Mutating a minibinder against a bacterial heme NO-binding domain protein

The binder covers a largely hydrophobic surface of a bacterial heme NO-binding domain-containing protein, formed by several helices and bordered by loops and a short stretch of strand. The structures described here are predicted, and every verdict on binding is computed from their interfaces rather than measured.

Target sequence: MKGIVFTEFMELVEGRMGLEMLDRIITEAKLPNDGAYTSVGTYDHAELVRLVQALSDASGVSMPQLIHMFGEHLFQRFSVSYQPLFADSHSAFDFLSHIDDVIHVEVRKLYPDAELPSLPCERPSPDRLLMHYSSPRGLGDLAEGLIAGCIKHFGENIAVTRTDLPKEGALHRARFELVRRSA

Starting binder sequence: GDDDDDDDDDEERLKAAREFLELFMDDGDVEEVIEQVKRRARNGKDFSTPLKELASFARSFFWRLIL

The two are predicted to dock like this:
């Protein structure tokens, strides 16, 4: 997991709950680097889970709620910080449905599909999008938060239904159904 | 209207894509991706389409690697 995820989480905690809370969760998570993350570094995602668990224990907010809130925040942060990458999509469905489809041409030769995890999407109708999550990380709440952030970014009235599916080996699985509401 | 030049927007997209990919890819791989986009834009005389594909790749790469 890239360090930008950790630095964004720690900034969110400091901004919303103060430096004393941030210092507490770093100590309680017993991180190998004492919270000294760099945005470009690579770290175990279990360290993020430990930080969130410490925040959950300290705040009384559930892990799923904290992770979902972080996902929503993270999307908002990136949509501002990297605005030119987000400017070409016309709707949440357009943005989300092309997560898997867009690696065409010479760029695929550098990163074969076997090295990139997939997030396949199906569009049963113009008003429905199905997104399939499968990962050993089990970050379905983060995916839901990112989806919610995307919907908010486009200002659309879309209902999200998550269905957790049985694990397939070590793979956590979930399906997200997004339905555009007419009113 | 006739003074609309997309070169500044294209450079901003390229810069944003480079900076975003550097969060998730090794520097050598990022430079190779950027060089292939530039080569394709020159050969096709169309800078807009390869840059849009790069932006979509960068977003896709983030979602797949974080989740």
């Amino acid at each position: 997991m890239k360090g930008i995820v950790f630095t964004e989480f720690m900034e969110l905690v400091e901004g919303r709950m103060g430096l004393e809370m941030l210092d507490r969760i770093i100590t309680e998570a017993k991180l190998p680097n004492d919270g000294a993350y760099t945005s470009v570094g690579t770290y175990d995602h279990a360290e993020l889970v430990r930080l969130v668990q410490a925040l959950s224990d300290a705040s009384g907010v559930s892990m799923p709620q904290l992770i979902h809130m972080f996902g929503e925040h993270l999307f908002q942060r990136f949509s501002v910080s990297y605005q030119p990458l987000f400017a070409d999509s016309h709707s949440a469905f357009d943005f989300l449905s092309h997560i898997d489809d867009v690696i065409h041409v010479e760029v695929r030769k550098l990163y074969p599909d076997a090295e990139l995890p997939s997030l396949p999407c199906e569009r049963p109708s113009p008003d429905r999008l199905l997104m399939h999550y499968s990962s050993p990380r089990g970050l379905g709440d983060l995916a839901e938060g990112l989806i919610a952030g995307c919907i908010k970014h486009f200002g659309e009235n879309i209902a999200v239904t998550r269905t957790d599916l049985p694990k397939e080996g070590a793979l956590h699985r979930a399906r997200f159904e997004l339905v555009r509401r007419s009113a | 209207g006739d003074d609309d030049d997309d070169d500044d927007d294209d450079e901003e997209r390229l810069k944003a894509a480079r900076e975003f990919l550097e969060l998730f890819m090794d520097d050598g791989d990022v430079e190779e991706v950027i060089e292939q986009v530039k080569r394709r834009a020159r050969n096709g005389k169309d800078f807009s389409t390869p840059l849009k594909e790069l932006a979509s790749f960068a977003r896709s790469f983030f979602w797949r690697l974080i989740l």

The binder has 67 residues in three helices and their loops. Helix 1 lies against target Ile4, Phe78, Tyr82 and Leu85, and helix 2 meets target Glu106 and Leu110. Helix 3 and the tail run past target Phe95, Ile99 and Leu146 to Tyr133. Each mutant is compared with the parent, the best design so far.

The first mutation, E35A, shortens a helix 2 glutamate that has no lasting contact with the target. It is predicted to be neutral, and the parent stays. Alanine makes no steady contact either, which probably explains the indifference. A hydrogen bond appears between binder Arg40 and target His104, with no evident benefit.

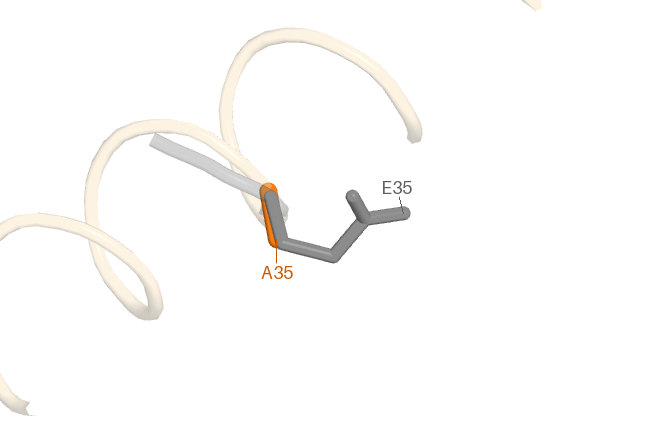
E35A, with the old side chain gray and the new one orange; target residues, blue in close-ups, are too distant to appear here. The close-ups each come from a single predicted structure, whose polar contacts are dashed; the discussion ignores those that don't recur across predictions.

S56G removes a helix 3 side chain that rests against target Val102. Predicted binding is about the same, so serine remains. Glycine gives up the contact, suggesting that it contributes little.

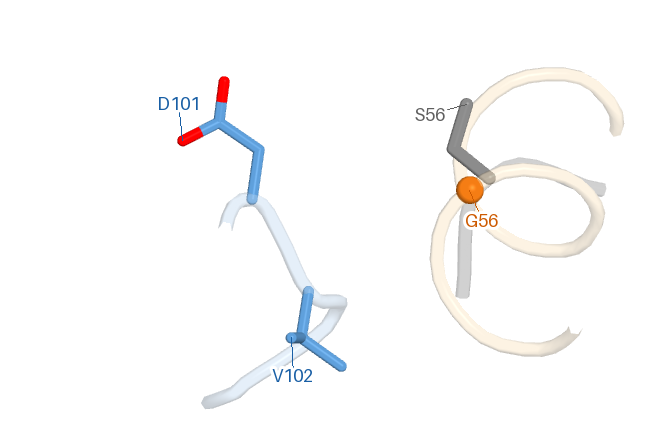
S56G beside target Asp101 and Val102.

In helix 1, R13K replaces an arginine that forms a salt bridge with target Asp88. The mutant is predicted to bind better and becomes the parent. Lysine makes the same salt bridge, so the contacts do not explain the gain.

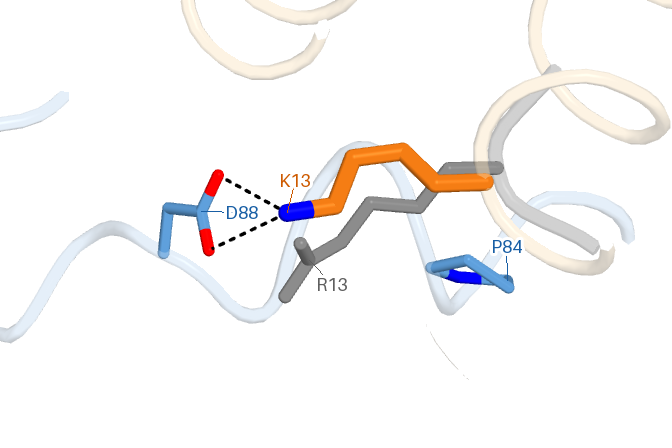
R13K with target Pro84 and Asp88.

L65R changes a helix 3 leucine that touches target Leu116 and hydrogen bonds through its backbone to target Arg137. This mutant is expected to be a far stronger binder and is carried forward. Arg65 keeps both contacts, lies against target Tyr111 and forms a salt bridge with target Glu115. Binder Arg64 gains a hydrogen bond to the Leu116 backbone, while binder Phe24 and Leu67 lose packing against target Lys2 and Tyr133, respectively. Arginine plausibly suits this loop because its long stem preserves nonpolar contact while its charged tip reaches an acid.

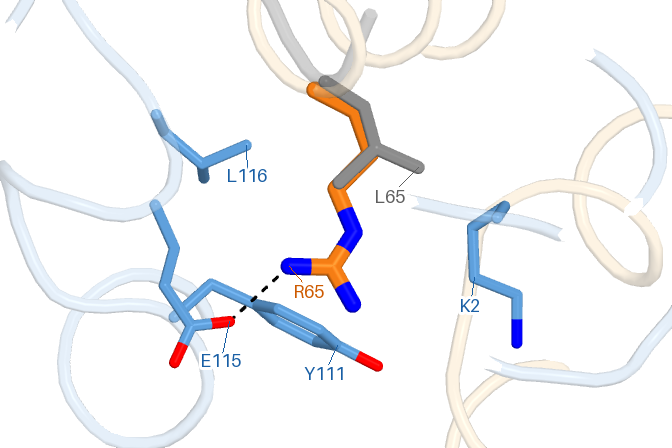
L65R among target Lys2, Tyr111, Glu115 and Leu116.

F24H alters a helix 1 ring that sits against target Ile4 and Phe78. The mutation is predicted to be deleterious and is dropped. Histidine only grazes those residues and target Lys2, probably because it is too small and polar for this patch.

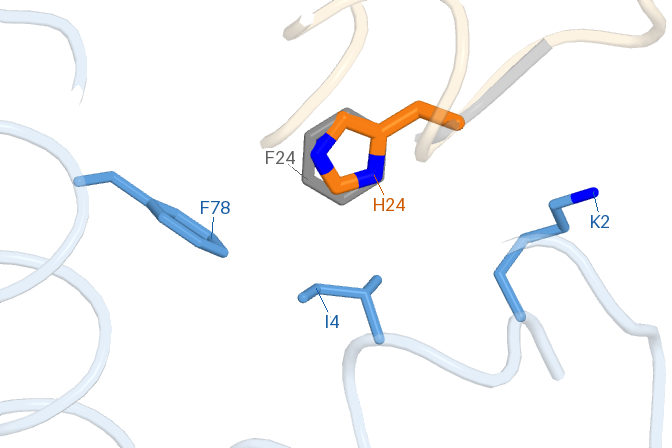
F24H near target Lys2, Ile4 and Phe78.

A58N enlarges a helix 3 alanine in faint contact with target Leu85. The mutant is predicted to bind far worse, so alanine stays. Asparagine adds no real contact. Meanwhile binder Arg59 loses target Phe86, and binder Arg64 loses target Ile103 and its hydrogen bond to Leu116. A larger, polar group here may disturb how the helix sits.

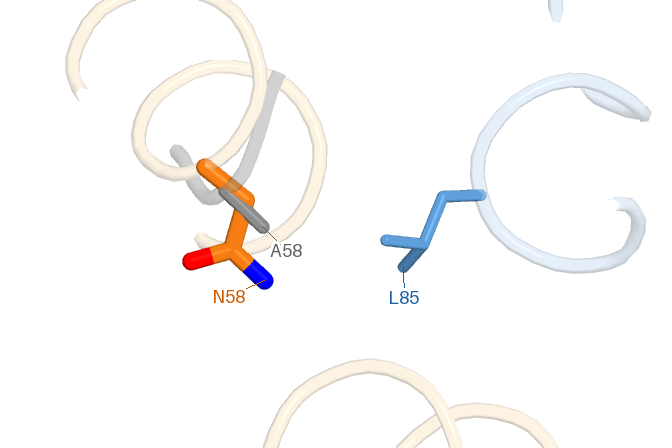
A58N next to target Leu85.

Binder Phe20, in helix 1, nestles among target Phe78, Tyr82 and Leu85, and F20W gives it a larger ring. The result is expected to be a much weaker binder and is set aside. Tryptophan touches the same residues, though binder Arg65 loses target Tyr111. The extra bulk may shift the binder, but the contacts hardly account for so large a loss.

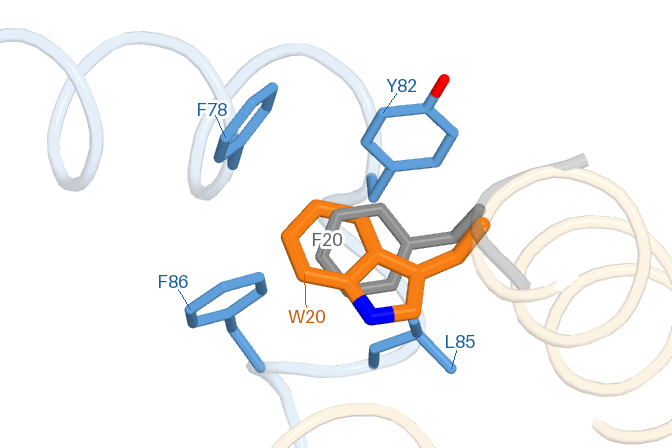
F20W among target Phe78, Tyr82, Leu85 and Phe86.

A17K lengthens a helix 1 alanine that just brushes target Leu85. It is predicted to be deleterious, leaving the parent unchanged. Lysine makes fuller contact with Leu85, but binder Ala55, Arg59 and Arg64 lose their packing against target Leu85, Phe86 and Ile103, respectively. The new contact seems to come at the expense of helix 3.

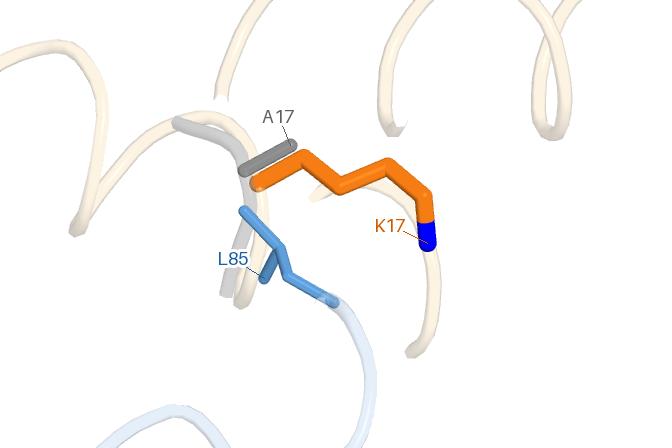
A17K beside target Leu85.

R64Y replaces a helix 3 arginine with many target partners. It forms a salt bridge with Asp100, hydrogen bonds to the backbones of Asp101, Leu116 and Pro117, and touches Ile103 and Ser118. Its backbone bonds to target Arg137, and its charge lies near target Arg108. The mutation is predicted to be beneficial and joins the parent.

Tyr64 trades the polar network for packing against target Ile103, Val107, Leu116 and Pro117. Elsewhere, binder Phe57 moves from target Val107 to Glu106, binder Phe61 picks up Val107, and binder Phe24 regains target Lys2. Binder Met25 and Asp26 let go of target Tyr111. An aromatic ring likely suits this nonpolar patch, avoiding both the cost of burying a charge and repulsion from Arg108.

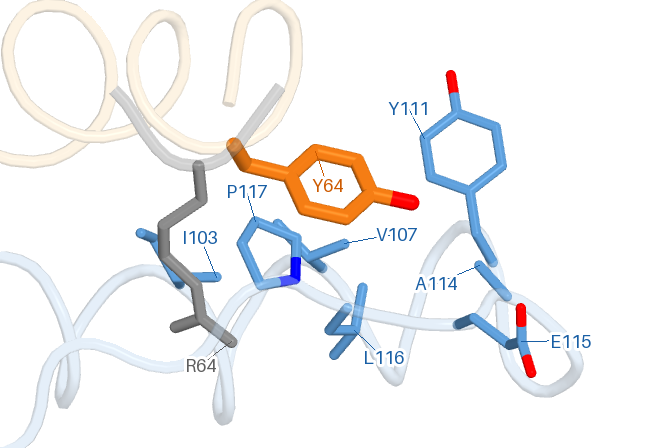
R64Y with target Ile103, Val107, Leu116, Pro117 and their neighbours.

S56R puts a long, charged side chain in place of the helix 3 serine, which now only skims target Val102. The prediction is neutral, and the mutation is not kept. Arginine does lie against Val102, but since glycine also made no difference, this contact appears to matter little.

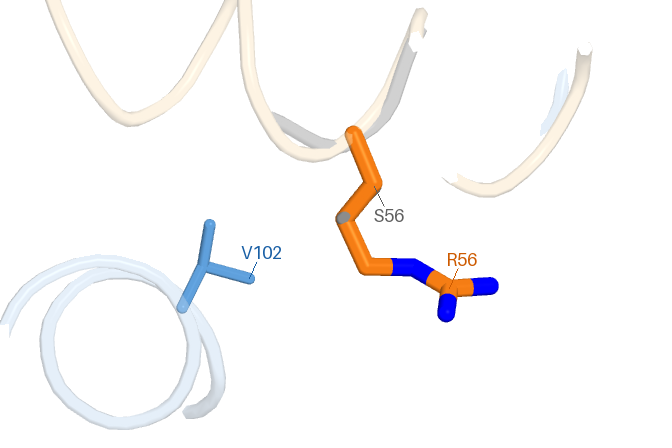
S56R next to target Val102.

W63F shrinks a helix 3 tryptophan surrounded by target Phe75, Phe95, Leu96, Ile99, Leu119, Leu146 and Ile147. The mutant is expected to bind about as well as the parent, which stays. Phenylalanine loses Leu119 and Ile147 but keeps the rest, and binder Arg59 gains a hydrogen bond to target Ser89. The smaller ring apparently fills enough of the pocket.

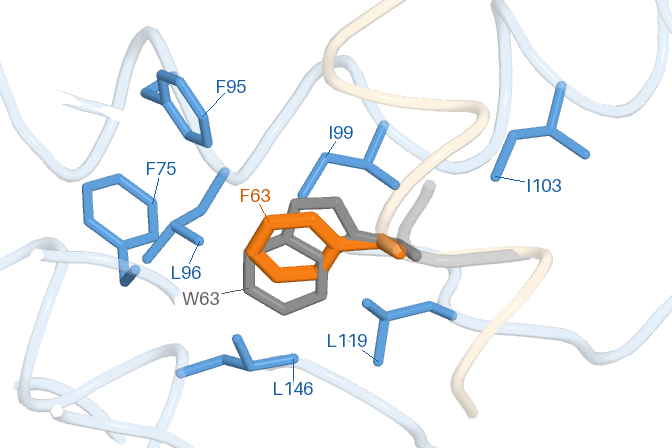
W63F among target Phe75, Phe95, Leu96, Ile99, Ile103, Leu119 and Leu146.

Also in helix 3, R59P replaces an arginine that hydrogen bonds to the backbone of target Leu85 and leans on target Phe86 and Phe95. It is predicted to be strongly deleterious and is discarded. Proline touches all three residues but loses the hydrogen bond. It also lacks the backbone hydrogen that a helix relies on, so the lost bond, helix strain or both may be responsible.

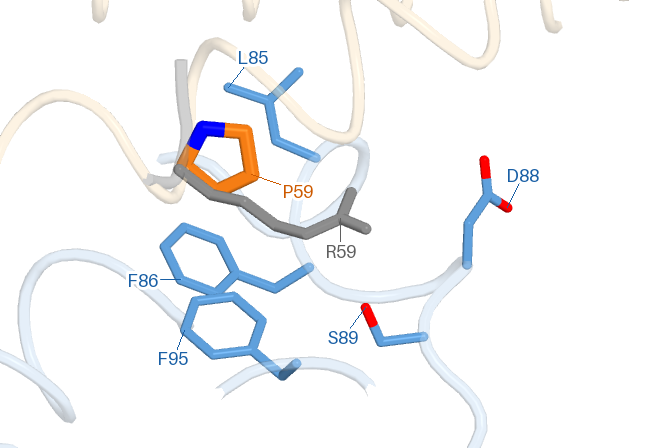
R59P with target Leu85, Phe86, Asp88, Ser89 and Phe95.

F24W enlarges the helix 1 ring that now contacts target Lys2, Ile4 and Phe78. Predicted binding is essentially unchanged, and phenylalanine is retained. Tryptophan keeps these contacts and adds target Val5. Taken with the histidine mutant, this suggests that the patch needs a hydrophobic ring but does not reward extra size.

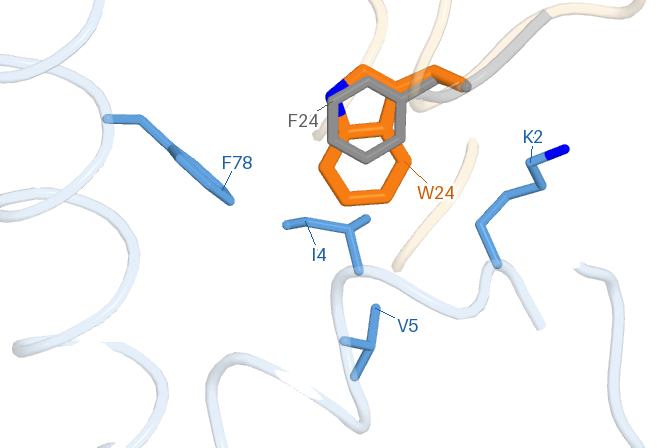
F24W near target Lys2, Ile4, Val5 and Phe78.

In helix 2, D29L replaces an aspartate that hydrogen bonds to target Tyr111. The mutation is predicted to be neutral and is not carried forward. Leucine rests against target Leu110 and Tyr111, and binder Tyr64 gains contact with target Ile99. The added packing may roughly offset the lost bond.

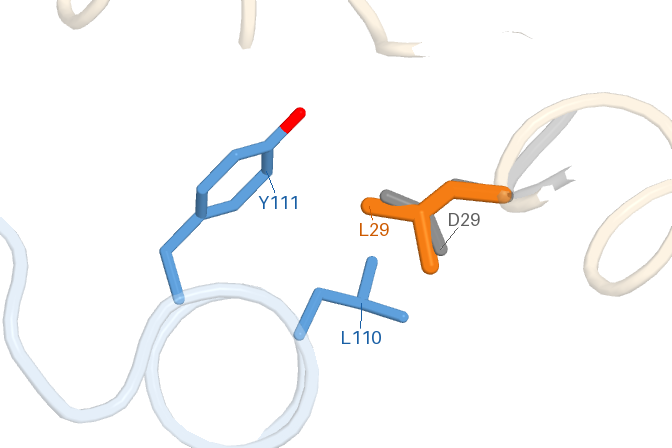
D29L beside target Leu110 and Tyr111.

F57H changes a helix 3 phenylalanine lying across target Val102 and Glu106. The mutant is predicted to bind far worse, so the parent stands. Histidine keeps only Val102, although binder Arg59 gains a hydrogen bond to target Ser89. The smaller, more polar ring probably covers this face of the target helix less well.

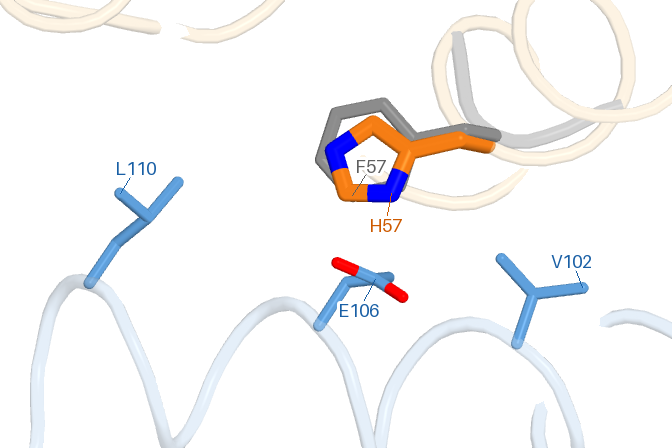
F57H with target Val102, Glu106 and Leu110.

The best design overall carries R13K, R64Y and L65R. It is predicted to bind far better than the starting design, and its interface is modelled with confidence.

Final binder sequence: GDDDDDDDDDEEKLKAAREFLELFMDDGDVEEVIEQVKRRARNGKDFSTPLKELASFARSFFWYRIL

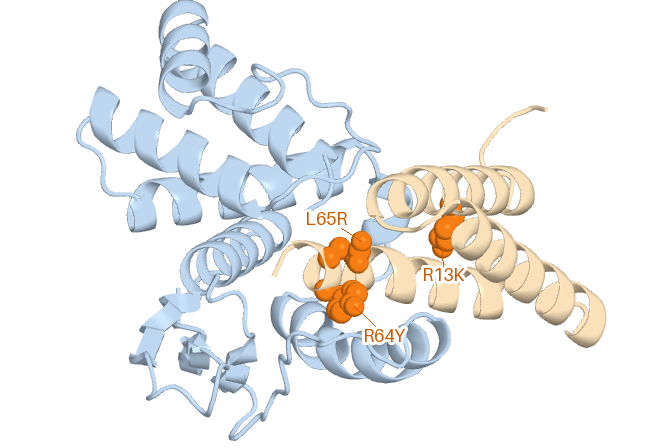
The final complex, with the target pale blue, the binder pale orange and the side chains changed by R13K, R64Y and L65R as orange spheres.

Against this target, the predictions favor an aromatic, hydrophobic face on binder helices 1 and 3. Phenylalanine is preferred over tryptophan at binder position 20 and over histidine at 57, while either phenylalanine or tryptophan serves at 24 and 63. At 64, tyrosine is favored over arginine despite making fewer polar contacts. Binder Phe61, Phe62, Ile66 and Leu67 extend this face but were not varied.

Positive side chains are favored at particular places around it: lysine at 13, opposite target Asp88, and arginine at 65. The salt bridge from Arg65 to target Glu115 does not persist in the final model, so that explanation remains tentative. Arg59 is worth keeping, though only proline was tried in its place. Binder positions 29, 35 and 56 tolerate the changes tested. The predictions argue against histidine at 24 or 57, proline within helix 3 at 59, and larger polar side chains in place of binder Ala17 and Ala58, where both helices crowd around target Leu85.